Q: The target is flagellar assembly factor FliW from Eubacteriales: MQISTKFFGDIIIQEENIIYFNEGIPGLDEYKRFVILDIEDTNLKCLQSIDEREIAFLIINPWDYFKDYEIELTDEEVNYLGIKDYKDVIVYNVVTVRKDKITVNLLAPIVININNMNAKQIILNEKKYNIRQEIPCLF

The starting nanobody, numbered sequentially like the target, is: QLQLVESGGGLVQAGGSMRLSCAASRNIEFTPTGWHRQAPGKQRELVAKIAFNLTDYADSVKGRFTISRDNTKNTVYLQMNSLKVEDTAVYYCAARNSKTKTYYWGQGTQVTVSS

Computed backbone of the complex, before any changes:
Amino acid sequence: MQISTKFFGDIIIQEENIIYFNEGIPGLDEYKRFVILDIEDTNLKCLQSIDEREIAFLIINPWDYFKDYEIELTDEEVNYLGIKDYKDVIVYNVVTVRKDKITVNLLAPIVININNMNAKQIILNEKKYNIRQEIPCLF
Amino acid sequence: QLQLVESGGGLVQAGGSMRLSCAASRNIEFTPTGWHRQAPGKQRELVAKIAFNLTDYADSVKGRFTISRDNTKNTVYLQMNSLKVEDTAVYYCAARNSKTKTYYWGQGTQVTVSS
Repeated sequence: MQISTKFFGDIIIQEENIIYFNEGIPGLDEYKRFVILDIEDTNLKCLQSIDEREIAFLIINPWDYFKDYEIELTDEEVNYLGIKDYKDVIVYNVVTVRKDKITVNLLAPIVININNMNAKQIILNEKKYNIRQEIPCLF
Repeated sequence: QLQLVESGGGLVQAGGSMRLSCAASRNIEFTPTGWHRQAPGKQRELVAKIAFNLTDYADSVKGRFTISRDNTKNTVYLQMNSLKVEDTAVYYCAARNSKTKTYYWGQGTQVTVSS
């Protein structure tokens, strides 16, 4: 199917690659269908709404920058996402480009079950993670 | 593959200005891109770099040079003001592959500053 994107114009995606946020993303409840696009030569990816071209987020694999990053899902989160095996879980964190720095929200990862393509942005119970953790500007 | 083509070099009198352009073969909004220079008999040195809207400059050019990017044209610019004879060099456009930590290089453009 063809979609409009914020950064890459019109592209063709496969329907099996659509990621479902069945309750939306916090603050953007109406946008439930997304695709992840690679950004060539970078550690960045783009979480792009298939329904609205201007709704897109820059995301990273947190272990590219934070080797010791850990998440623990609650039983409710595991059941909601339908997770049966942790090998089927992919984690991304949202990046914000600011005037003089790039930050990542480590408190609220996006968790995806690749078997059913269900996703949710969760809030970790641990208070040690920063919502505006700086990362190097050289990606 | 990313291709980079520099233009805008040439001869300029000291105190003058010049703008270099680096045309990229694809979108470079998120790709760290910059200018390096190599004077005769010297090692290649970083001059300026840009990623997103974040910029950084060598101390020797701060306040005189400005890097910018036009994403609609996939082009990075180096505006060089108050040029000095010591700015004479071949200027190379470079873009970083952040996954492999290697660089794509242009062929270079000569800048010659005469007194």

A: All structures and binding effects here, however plausible, are computed rather than measured.

Q: What comes of giving the nanobody tyrosine in place of Lys49 in CDR2 and threonine in place of Lys99 in CDR3?

A: The candidate underperforms in silico. Tyr49 meets the target's Phe139, where lysine has no steady partner, and Thr99 keeps target Thr42 while adding Asn43. These added contacts don't explain the loss.

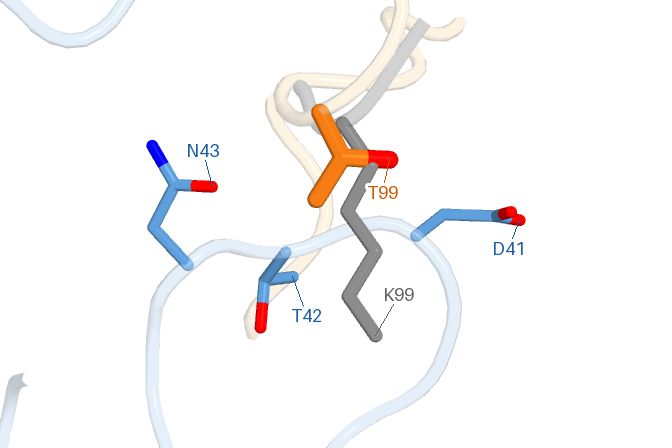
Threonine (orange) in place of Lys99 (gray), with target Asp41, Thr42 and Asn43 in blue. In every panel, a dashed line is a polar contact in that particular model; some don't hold up in repeat predictions, and the text doesn't count them.

Q: And tyrosine in place of Arg26 in CDR1, with histidine in place of Asn97 in CDR3?

A: Predicted affinity falls sharply, and the nanobody cannot be placed reliably. In the parent sequence, Arg26 forms salt bridges with target Glu40 and Asp41, and Asn97 hydrogen-bonds to that aspartate. Disrupting this network is a likely cause, though either replacement could be responsible.

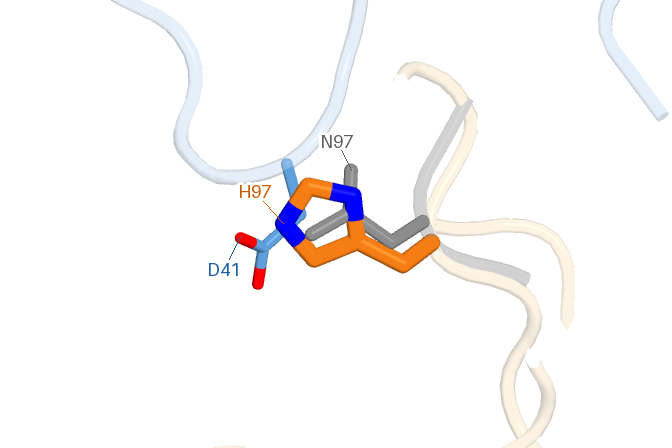
Histidine in place of Asn97, with target Asp41.

Q: What about glutamate in place of Pro32 in CDR1?

A: It is predicted to be harmless, but is not kept. Glutamate rests against target Phe139, which proline only grazes, and the nanobody's Lys99 reaches target Asn43, with no net benefit.

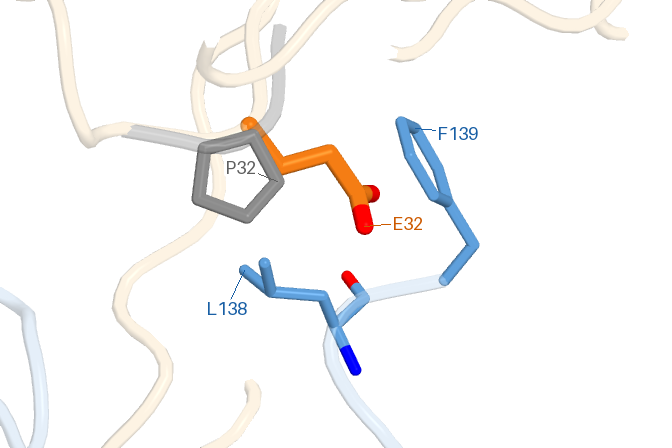
Glutamate in place of Pro32, with target Leu138 and Phe139.

Q: Serine in place of Thr31 in CDR1, and leucine in place of Ser98 in CDR3?

A: Predicted affinity holds level, so the parent sequence stays. Position 31 still skims target Glu40. Leu98 preserves the backbone hydrogen bond to target Asp41 and adds contact with Thr42 and Leu138, apparently to little effect.

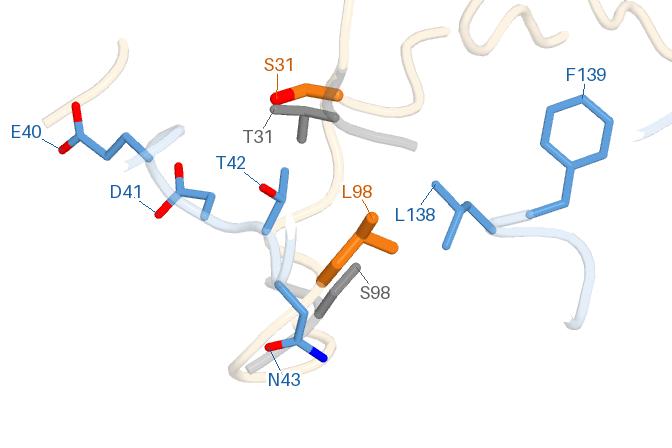
Leucine in place of Ser98 and serine in place of Thr31, with target Glu40, Asp41, Thr42 and Leu138.

Q: How does proline in place of Asn97 fare?

A: It brings a large predicted loss, with no dependable binding geometry. Proline cannot supply asparagine's hydrogen bond to target Asp41, and its rigid ring may also distort CDR3.

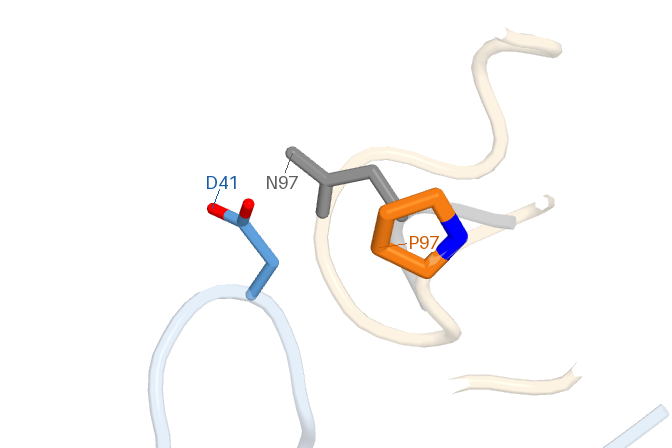
Proline in place of Asn97, with target Asp41.

Q: And glutamate in place of Ser98?

A: This is predicted to be helpful, and Glu98 enters the parent sequence. Both residues make the same backbone-to-backbone hydrogen bond with target Asp41, so the contacts leave the gain unexplained.

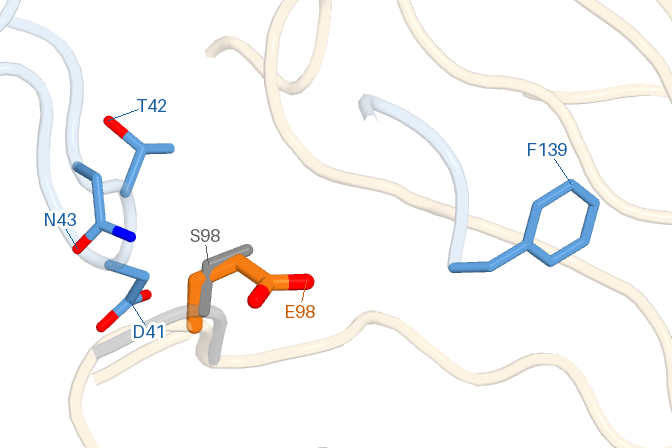
Glutamate in place of Ser98, with target Asp41, Thr42 and Asn43.

Q: What does alanine in place of Pro32 do?

A: The candidate ties in silico and is set aside. Neither residue touches the target consistently in this background, and the proline ring seems dispensable.

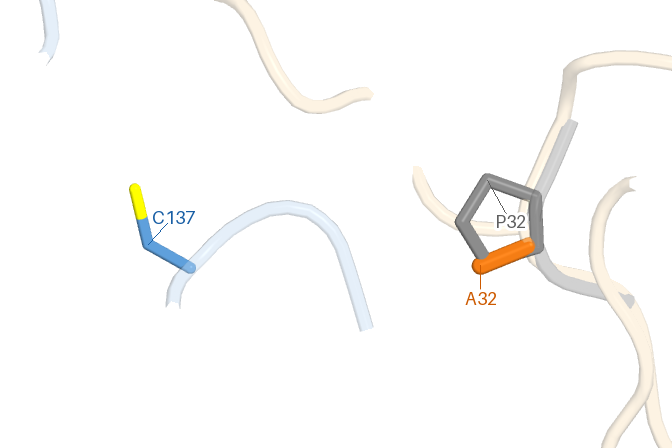
Alanine in place of Pro32, with target Cys137.

Q: Aspartate in place of Arg26?

A: That is predicted to be very harmful, and no trustworthy complex emerges. Arginine pairs with the target's Glu40 and Asp41, whereas a short, negative aspartate would probably repel them.

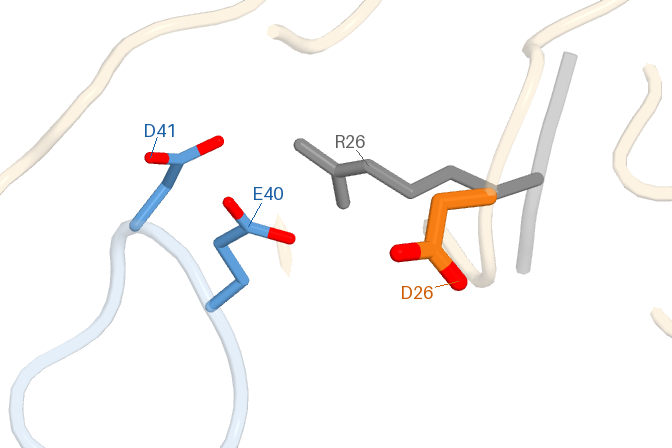
Aspartate in place of Arg26, with target Glu40 and Asp41.

Q: How about isoleucine in place of Leu54 in CDR2, with tryptophan in place of Arg96 in CDR3?

A: Predicted affinity rises, and both are carried forward. Ile54 keeps target Asp100 and Lys101 while trading Ile102 for Cys137 and Leu138. Arg96 hardly reaches target Asp41, but Trp96 lies against Phe139, a plausible aromatic pairing. Elsewhere, the nanobody's Glu98 gains a hydrogen bond to target Asn43, its Tyr103 gains one to the backbone of target Phe139, and its Lys49 shifts from target Phe139 to Leu138. Neither replacement can be credited alone.

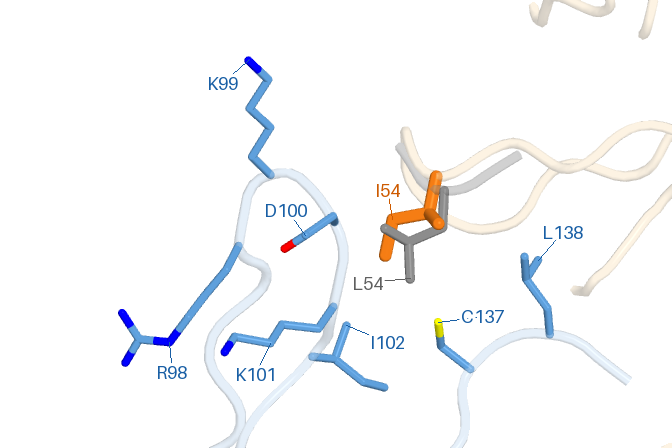
Isoleucine in place of Leu54, with target Asp100, Lys101, Ile102, Cys137 and Leu138.

Q: And leucine in place of Thr31?

A: The candidate outperforms in silico and becomes the parent sequence. Threonine only brushes target Glu40 and Thr42, while leucine settles against Asp41, suggesting that the longer side chain fits this loop more snugly.

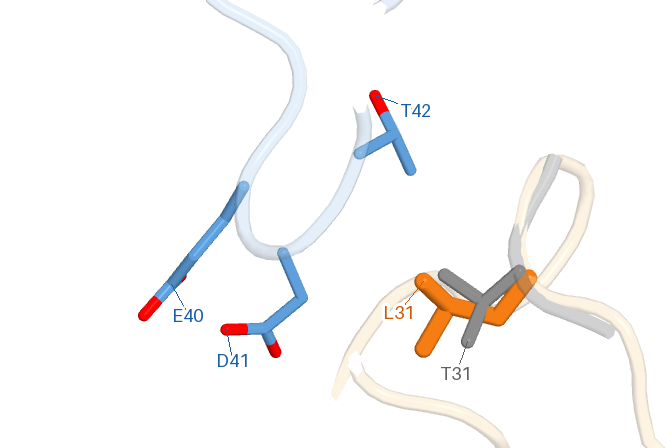
Leucine in place of Thr31, with target Glu40, Asp41 and Thr42.

Q: What of isoleucine in place of Phe30 in CDR1, plus leucine in place of Ile50 in CDR2?

A: The predicted loss is large. Phe30 nestles among target Phe7, Phe8, Ile39, Leu44 and Leu58, of which isoleucine retains only Phe7 and Ile39. Position 50 loses its faint touch on target Leu138. The nanobody's Lys49 also leaves that leucine, its Ala51 moves to target Phe139, and its Trp96 loses Phe139. An underfilled hydrophobic patch is a plausible cause, though Leu50 may contribute.

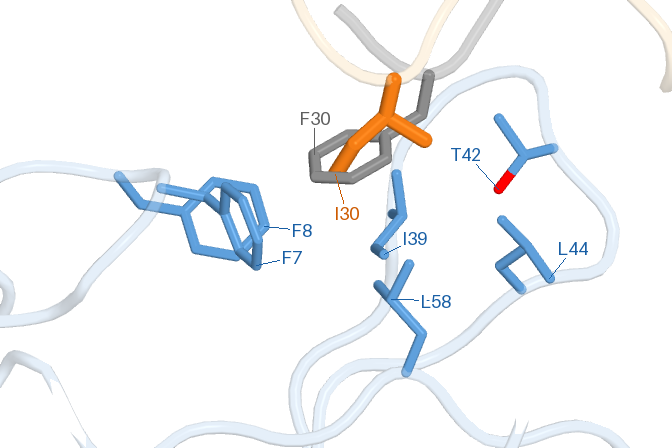
Isoleucine in place of Phe30, with target Phe7, Phe8, Ile39, Leu44 and Leu58.

Q: Methionine in place of Phe52 in CDR2?

A: Predicted affinity falls. Methionine maintains contact with target Leu44, Val97 and Ile102 but misses Leu58. A flexible chain probably covers this nonpolar surface less fully than a broad ring.

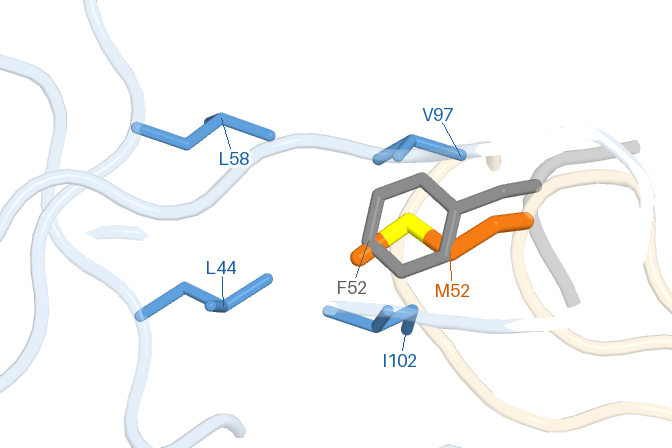
Methionine in place of Phe52, with target Leu44, Leu58, Val97 and Ile102.

Q: What happens with phenylalanine in place of Ile50?

A: It underperforms in silico. Isoleucine's marginal contact with target Leu138 disappears, and the nanobody's Glu29 parts from target Phe7. The ring finds no steady partner, so its bulk may act indirectly by shifting the loops.

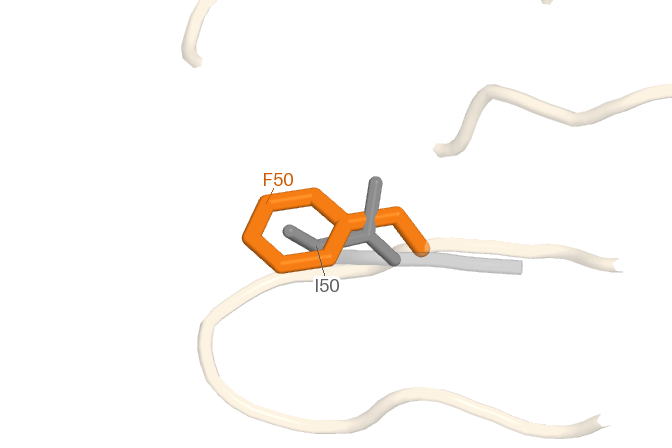
Phenylalanine in place of Ile50, with no target residue near enough to draw.

Q: And histidine in place of Asn97, together with glutamine in place of Glu98?

A: The pair is predicted to be harmful. Both positions still hydrogen-bond to target Asp41, while Gln98 touches Thr42 and bonds to Asn43 through that target residue's backbone. The nanobody's Ala51 gains target Cys137, but its Glu29 and Lys99 lose target Phe7 and Asp41 respectively, which may explain the decline. Since His97 is accommodated here, the earlier collapse with Tyr26 may owe more to losing Arg26.

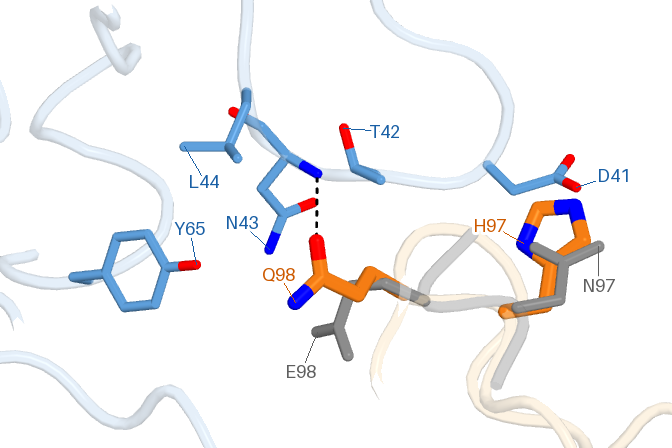
Glutamine in place of Glu98 and histidine in place of Asn97, with target Asp41, Thr42 and Asn43.

Q: How does phenylalanine in place of Asn27 in CDR1 do?

A: The result is a predicted loss. The ring lies against target Phe7 and Phe8, but asparagine's hydrogen bond to the Phe7 backbone goes, as does the contact from the nanobody's Glu29 to Phe7. Aromatic contact seems a poor exchange for that bond.

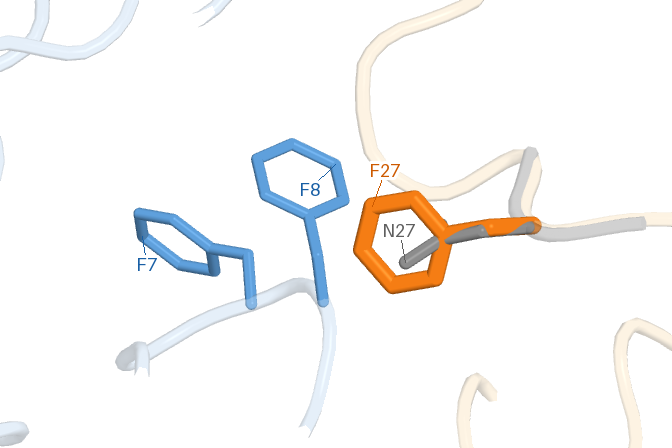
Phenylalanine in place of Asn27, with target Phe7 and Phe8.

Q: Alanine in place of Phe30, and valine in place of Trp96?

A: Predicted affinity falls steeply. Alanine gives up Phe30's hydrophobic seat and merely skirts target Ile39, Thr42 and Leu44, while valine loses target Phe139 and scarcely reaches Asp41. The nanobody's Glu29 loses target Phe7, its Ala51 slides from target Leu138 to Phe139, and its Glu98 picks up target Thr42. Removing both rings probably leaves gaps, though their shares cannot be separated.

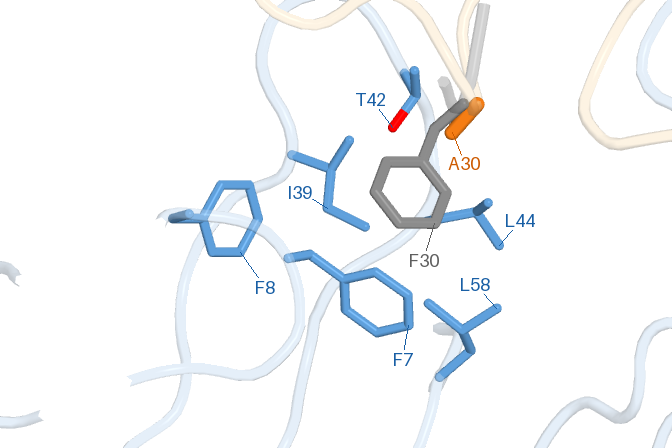
Alanine in place of Phe30, with target Phe7, Phe8, Ile39, Thr42, Leu44 and Leu58.

Q: What about aspartate in place of Ala51 in CDR2?

A: This candidate underperforms in silico. Alanine's packing against target Leu138 gives way to a hydrogen bond with that residue's backbone. The nanobody's Pro32, Trp96 and Glu98 gain contact with the same leucine, while its Lys49 loses it. Burying a charge may cost more than these contacts return.

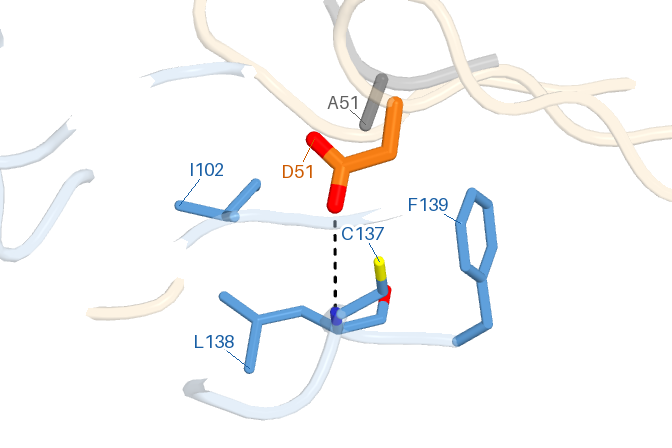
Aspartate in place of Ala51, with target Ile102, Cys137, Leu138 and Phe139.

Q: Which design comes out best overall?

A: It has leucine in place of Thr31, isoleucine in place of Leu54, tryptophan in place of Arg96 and glutamate in place of Ser98. It far outperforms the start in silico, with moderate confidence in its modelled interface. Its sequence is: QLQLVESGGGLVQAGGSMRLSCAASRNIEFLPTGWHRQAPGKQRELVAKIAFNITDYADSVKGRFTISRDNTKNTVYLQMNSLKVEDTAVYYCAAWNEKTKTYYWGQGTQVTVSS

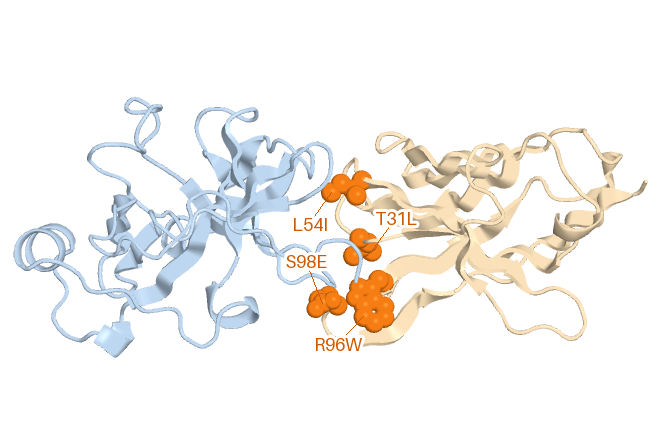
The final complex, with the target pale blue, the nanobody pale orange and the replaced side chains as orange spheres.

Q: So what does this target want from a binder?

A: The predictions favor polar partners for the target's acidic Glu40 and Asp41: a positive Arg26, hydrogen bonds from Asn97 and Tyr104, and the backbone of Glu98, with Leu31 packed alongside. They also favor aromatic rings at nanobody positions 30 and 52, covering the hydrophobic surface around target Leu44 and Leu58, and a polar Asn27 for the backbone of target Phe7. Ile54 and Trp96 are favored as a pair, meeting target Asp100 and Lys101, and Phe139, respectively.

In the nanobody, they argue against negative charge at 26 or 51, proline at 97, phenylalanine at 27 or 50, and giving up the ring at 52 or, probably, 30. Extra contacts alone do not ensure a predicted gain.